Substitutions in a nanobody against thiol-disulfide oxidoreductase DCC

The target was thiol-disulfide oxidoreductase DCC from an Opitutae bacterium: MSGSSEQTDNPTILYDGLCNLCHGAVYFLIERDPLKNLRFAPLQSESGQRILSENELPKDFIESIVFVEKDGVHIHSSASLRACGYLRFPWPAIKVFLLVPRPLRDLIYKWIVNNRYRWFGKREECPVPDPKDSDRFL

The starting nanobody, numbered sequentially along its chain: QVQLVESGGGLVQAEGSLRLSCLVSGDVEDYIAEGWYRQAPGKQREFVARIDYYGRPEYADSVRGRFTISKDNSKKTLYLQMGSLQPEDTAVYYCRLLAESVYWGQGTQVTVSS

Co-folded model of the target and the binder:
Amino acid sequence: MSGSSEQTDNPTILYDGLCNLCHGAVYFLIERDPLKNLRFAPLQSESGQRILSENELPKDFIESIVFVEKDGVHIHSSASLRACGYLRFPWPAIKVFLLVPRPLRDLIYKWIVNNRYRWFGKREECPVPDPKDSDRFL
Amino acid sequence: QVQLVESGGGLVQAEGSLRLSCLVSGDVEDYIAEGWYRQAPGKQREFVARIDYYGRPEYADSVRGRFTISKDNSKKTLYLQMGSLQPEDTAVYYCRLLAESVYWGQGTQVTVSS
């Protein structure tokens, strides 16, 4: 093991492990990523906390998912849309919504995120990943 | 295109003060962190101060209590108020913005004479 930061670092999604909506979204992505490009970590996990620190986000950051890829770090709607680019056809076409001006799409994104617990429920603990998918989680 | 332009550097006597400014121009997706780094001749660039996503400041131990970071969102300007300057603070100070990418300014020279 070279200890490199992964010349082939997999794009990684940090998500709210206590949020039911986020769990649904994570498994939606897992099921549509046959090449297993995407990796996942709850924001609250040790791995998630380390990645937040490495990308200069606060350890208590919970405002959106965080998508870390070779080209950068994205939050809010950009994170969701860019992550879809790694999915099987036809799902990358969802990135066309990046053409919507960011203030508008982020307004909608933030409205959903601000209500995610009220609408979809909150867990008291982060669920353990399904063993068959455990290699996708950091 | 995003550009960061520092200003306010110069020569100052020990125990003096300076205020650095960093103007951010261009369309930035999301401001994740804004901060100042410095590099003295022959040394590695080091962290000085940063404002996190929630607007909370963080300082390197070497400057805590002497420097104050702040920002004015209406002017898109990041400030570093440097007080009680010592010759060890002599360096090129760089503004840094972490957003969809990492953006750096050109740097501004601060020289503290004894």

All structures and binding effects described here were predicted, not measured.

The first trial made the substitution A33->G in the binder's CDR1, where alanine only grazed target E56. Its predicted affinity came out about even with the reference, the best design so far, which stayed unchanged. Glycine made no steady contact, and binder D30 shifted its hydrogen bond from target H76 to H74. The alanine methyl probably contributed little.

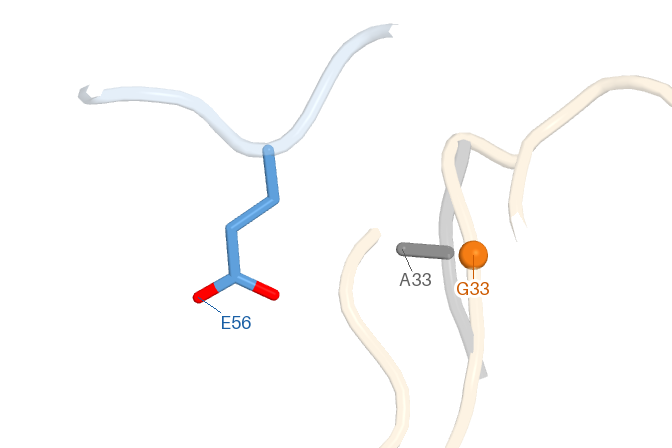
A33->G near target E56, with the old side chain gray, the new one orange and target residues blue. The close-ups each come from a single predicted structure, whose polar contacts are dashed; the text counts only contacts that most of the models share.

Next came Y54->D in CDR2. The tyrosine lay against target loop residues P58, D60, F61 and E63, and hydrogen-bonded to E63. Modelled binding suffered greatly, and the substitution was dropped. No reliable pose emerged, but aspartate plausibly removed a broad packing surface while bringing negative charge to an acidic loop.

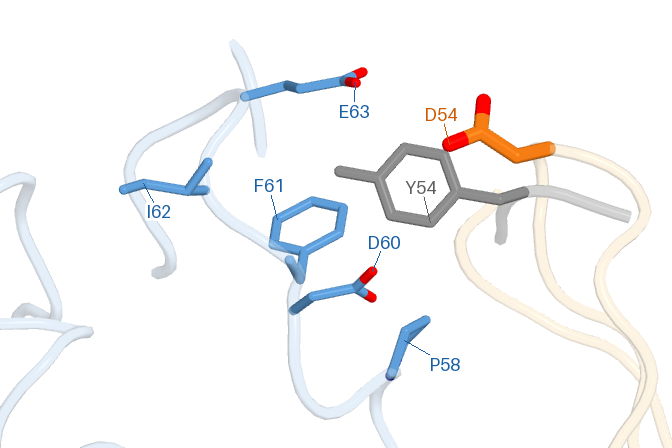
Y54->D with target P58, D60, F61, I62 and E63.

R56->Y replaced a CDR2 arginine that formed a salt bridge with target D60. The binder ended up with far weaker predicted binding, so arginine stayed. The variant could not be placed with confidence; a rigid aromatic ring may have fitted poorly beside this loop.

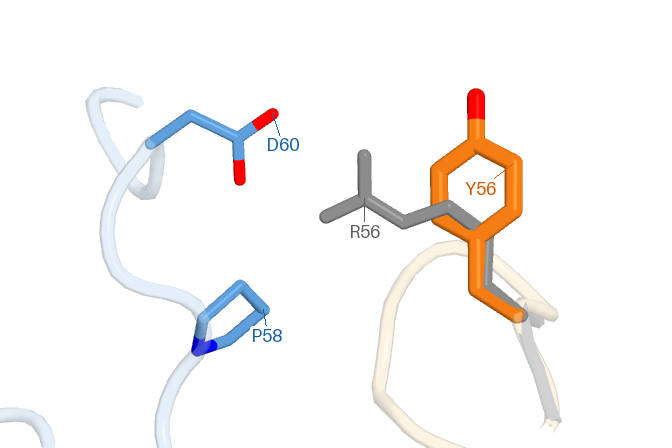
R56->Y laid onto the earlier pose, with target P58 and D60.

The following trial paired I32->S in CDR1 with Y53->M in CDR2. The isoleucine packed against target L57 and I75, while the tyrosine touched P58, F61, E63, I75 and H76 and hydrogen-bonded to H76. Interaction was predicted to be strongly disfavoured, and neither was kept. There was no dependable pose. Losing hydrophobic bulk or the tyrosine's ring and hydroxyl could each have been costly, and their effects could not be separated.

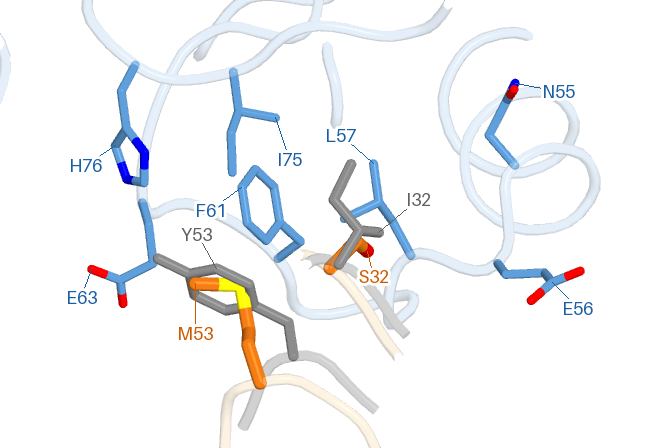
Y53->M and I32->S laid onto the earlier pose, with target L57, F61, E63, I75 and H76 among those drawn.

D30->N in CDR1 came with S101->I in CDR3. The aspartate touched target I75, hydrogen-bonded to H76 and sat near the like-charged D106; the serine had no steady contact. This binder was predicted to outbind the reference and replaced it. N30 kept only the I75 contact, and I101 brushed target D71 and G72. Relief of charge repulsion was a plausible reason, though neither substitution was tested alone.

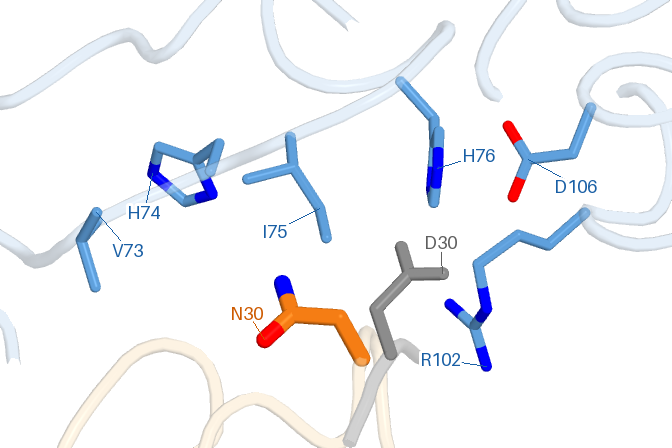
D30->N with target V73, H74, I75, H76, R102 and D106.

R56->K revisited the binder arginine paired with target D60. It had little effect on computed binding and was not adopted. Lysine made no steady contact, so the salt bridge appeared dispensable. The earlier tyrosine result therefore probably reflected something about tyrosine itself, such as its shape or lack of positive charge.

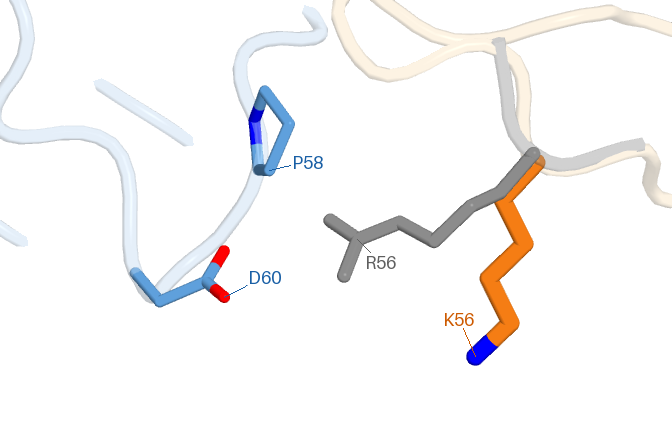
R56->K with target P58 and D60.

E29->M and I32->P were then made together in CDR1. In the reference, the glutamate touched target H74 and S78, hydrogen-bonded to H74, paired with R82 and made a backbone hydrogen bond to R102. The isoleucine rested on L57 and V73. Predicted affinity fell far behind, and both were discarded. M29 lay against target P103 instead, P32 only skimmed E56 and L57, and binder V28 and N30 lost their contacts. Binder E100 took over the salt bridge to R82, suggesting a rearranged interface that either substitution could have caused.

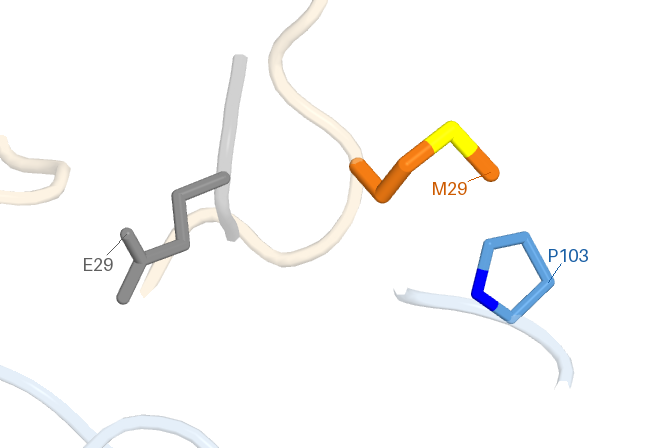
E29->M near target P103, with the old binder laid onto the new pose.

V28->P altered a CDR1 residue whose backbone hydrogen-bonded to R102, in a target helix. It helped modelled binding and joined the reference. Proline kept the same bond, so the contacts did not explain the gain. Its ring restricts the backbone and may have held the loop in a suitable shape.

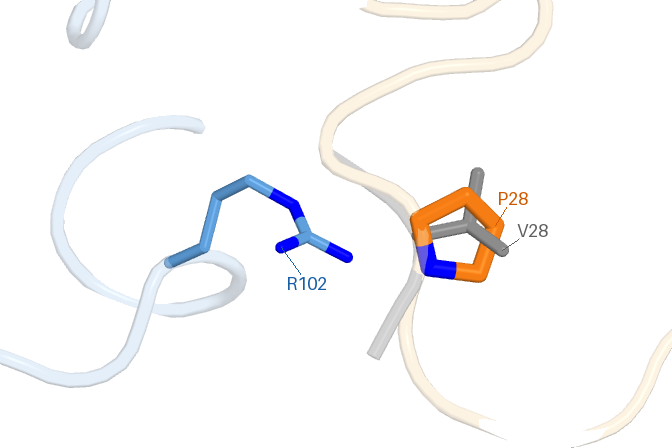
V28->P with target R102.

Another trial combined E29->D with E100->I in CDR3. Binder E29 engaged target H74, S78, R82 and R102, while E100 made a backbone-to-backbone hydrogen bond with V73, on a target strand. The binder was predicted to bind far worse, and the pair was set aside. No trustworthy pose was found. Aspartate keeps the charge but may have been too short to reach its partners, or isoleucine may have disturbed CDR3.

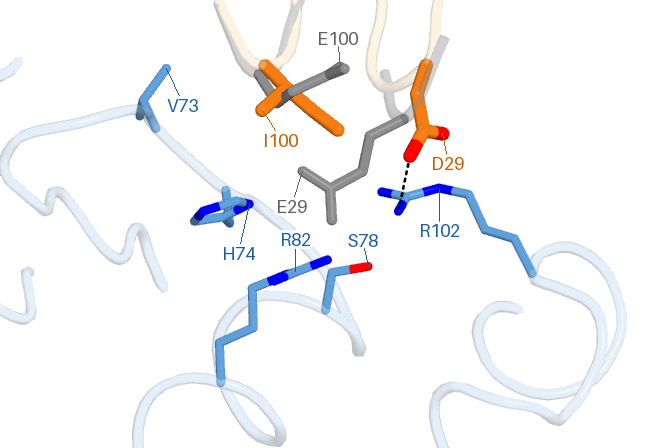
E29->D and E100->I with target V73, H74, S78, R82 and R102.

I32->L exchanged isomers at the binder position that packed against target L57, V73 and I75. The computed interaction was strongly disfavoured, so isoleucine remained. Leucine touched the same residues, but packing was lost elsewhere: binder E29 on target H74, Y53 on H76 and L98 on E56. Its different branching probably nudged the surrounding loops, a reminder that similar chemistry need not mean similar fit.

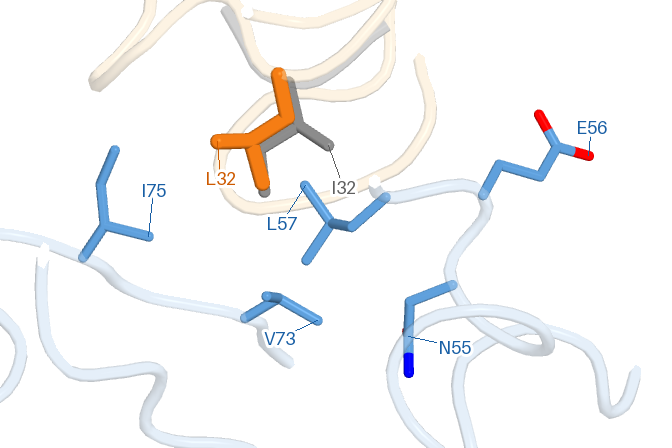
I32->L with target N55, E56, L57, V73 and I75.

D27->G and A33->L were tried together in CDR1. The aspartate formed a salt bridge with target R102, and the alanine lightly touched E56. In prediction this binder greatly underperformed the reference, and neither was retained. Its pose was uncertain. Glycine might have loosened the loop, or leucine might have crowded a position where alanine and glycine had both fitted.

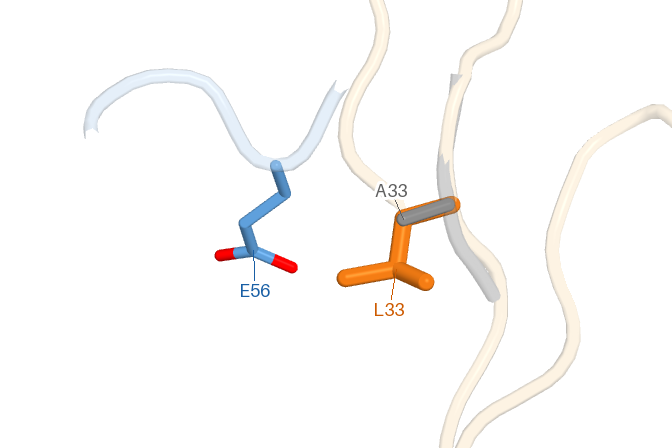
A33->L laid onto the earlier pose, with target E56.

N30->Y enlarged the CDR1 residue resting on target I75. It severely impaired predicted binding and was not carried forward. Tyrosine packed against H74 and I75 and hydrogen-bonded to H74 and the V73 backbone. However, binder E29 lost its hold on H74, and D27 lost its salt bridge to R102. The ring seemed to gain its contacts at its neighbours' expense.

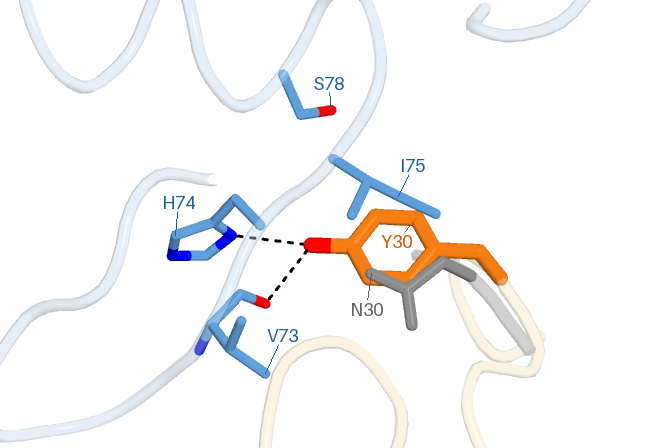
N30->Y with target V73, H74, I75 and S78.

L98->R changed a CDR3 leucine that lay against target E56. Its predicted affinity came out ahead, making it the new reference. Arginine still packed against E56, and binder N30 gained a hydrogen bond to the target's V73 backbone. A positive charge probably suited the acidic neighbour better, although no salt bridge appeared.

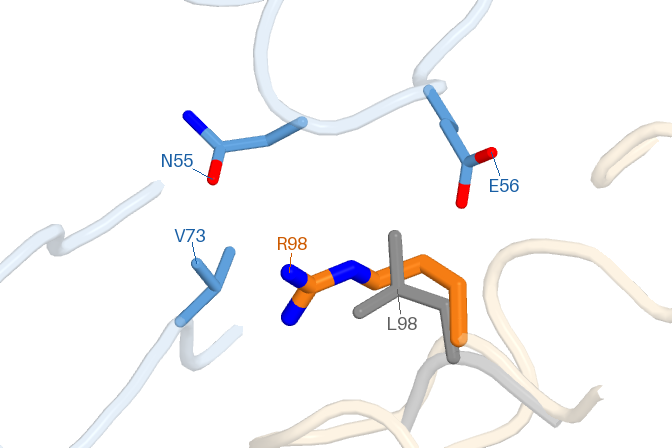
L98->R with target N55, E56 and V73.

D52->Y replaced a CDR2 aspartate that touched target P58. Modelled binding was badly hurt, and aspartate stayed. Tyrosine also touched P58, but CDR1 contacts changed: binder D27 and P28 lost their bonds to target R102, while E29 gained a salt bridge there and lost its hydrogen bond to H74. The extra bulk may have shifted the whole binder.

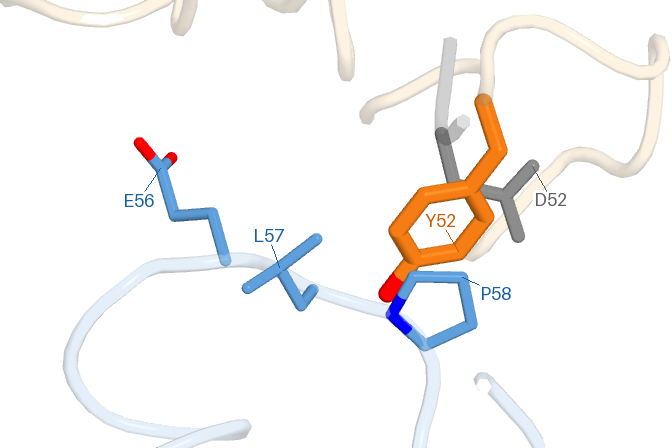
D52->Y with target E56, L57 and P58.

D27->N in CDR1 was paired with R50->P in CDR2. The original residues formed salt bridges with target R102 and E56, respectively. The binder was predicted to bind about as well as before, and the reference stood. Neither new residue made a steady contact. Binder E29 and I32 gained contacts while Y53 lost some, so the bridges were either inessential or compensated for.

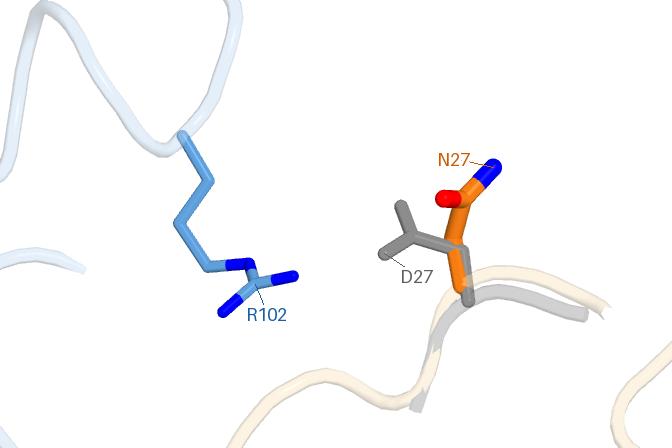
D27->N with target R102.

The best design carried V28->P, D30->N, L98->R and S101->I. It was predicted to bind far better than the start, with moderate confidence in its interface: QVQLVESGGGLVQAEGSLRLSCLVSGDPENYIAEGWYRQAPGKQREFVARIDYYGRPEYADSVRGRFTISKDNSKKTLYLQMGSLQPEDTAVYYCRLRAEIVYWGQGTQVTVSS

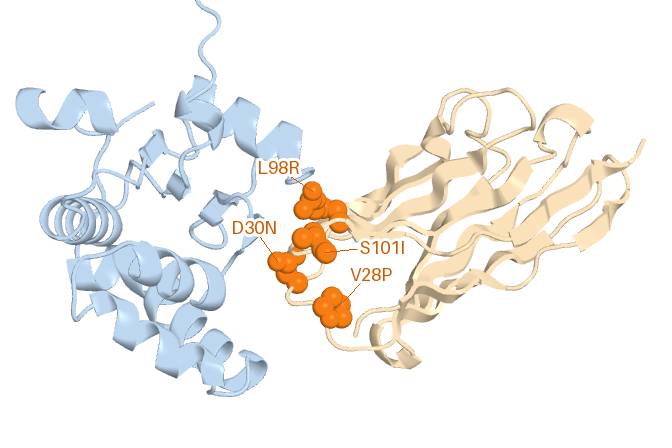
The final complex, with the target pale blue, the binder pale orange and side chains differing from the start as orange spheres.

The predictions favoured a binder that covered the target loop from P58 to E63 with tyrosines at 53 and 54, and set isoleucine at 32 against target L57 and V73. They also favoured glutamate at 29, reaching target H74, S78 and R82. Of these, only Y54 and I32 were tested singly. Proline at 28 and arginine at 98, beside target E56, each improved predicted binding, as did asparagine at 30 together with isoleucine at 101.

The salt bridges from binder positions 27, 50 and 56 appeared negotiable. The changes to avoid were aspartate at 54, leucine at 32 and tyrosine at 30, 52 or 56, with bulk at 33 also suspect. Overall, the predictions favoured side chains that suited the local charge and fitted without displacing their neighbours.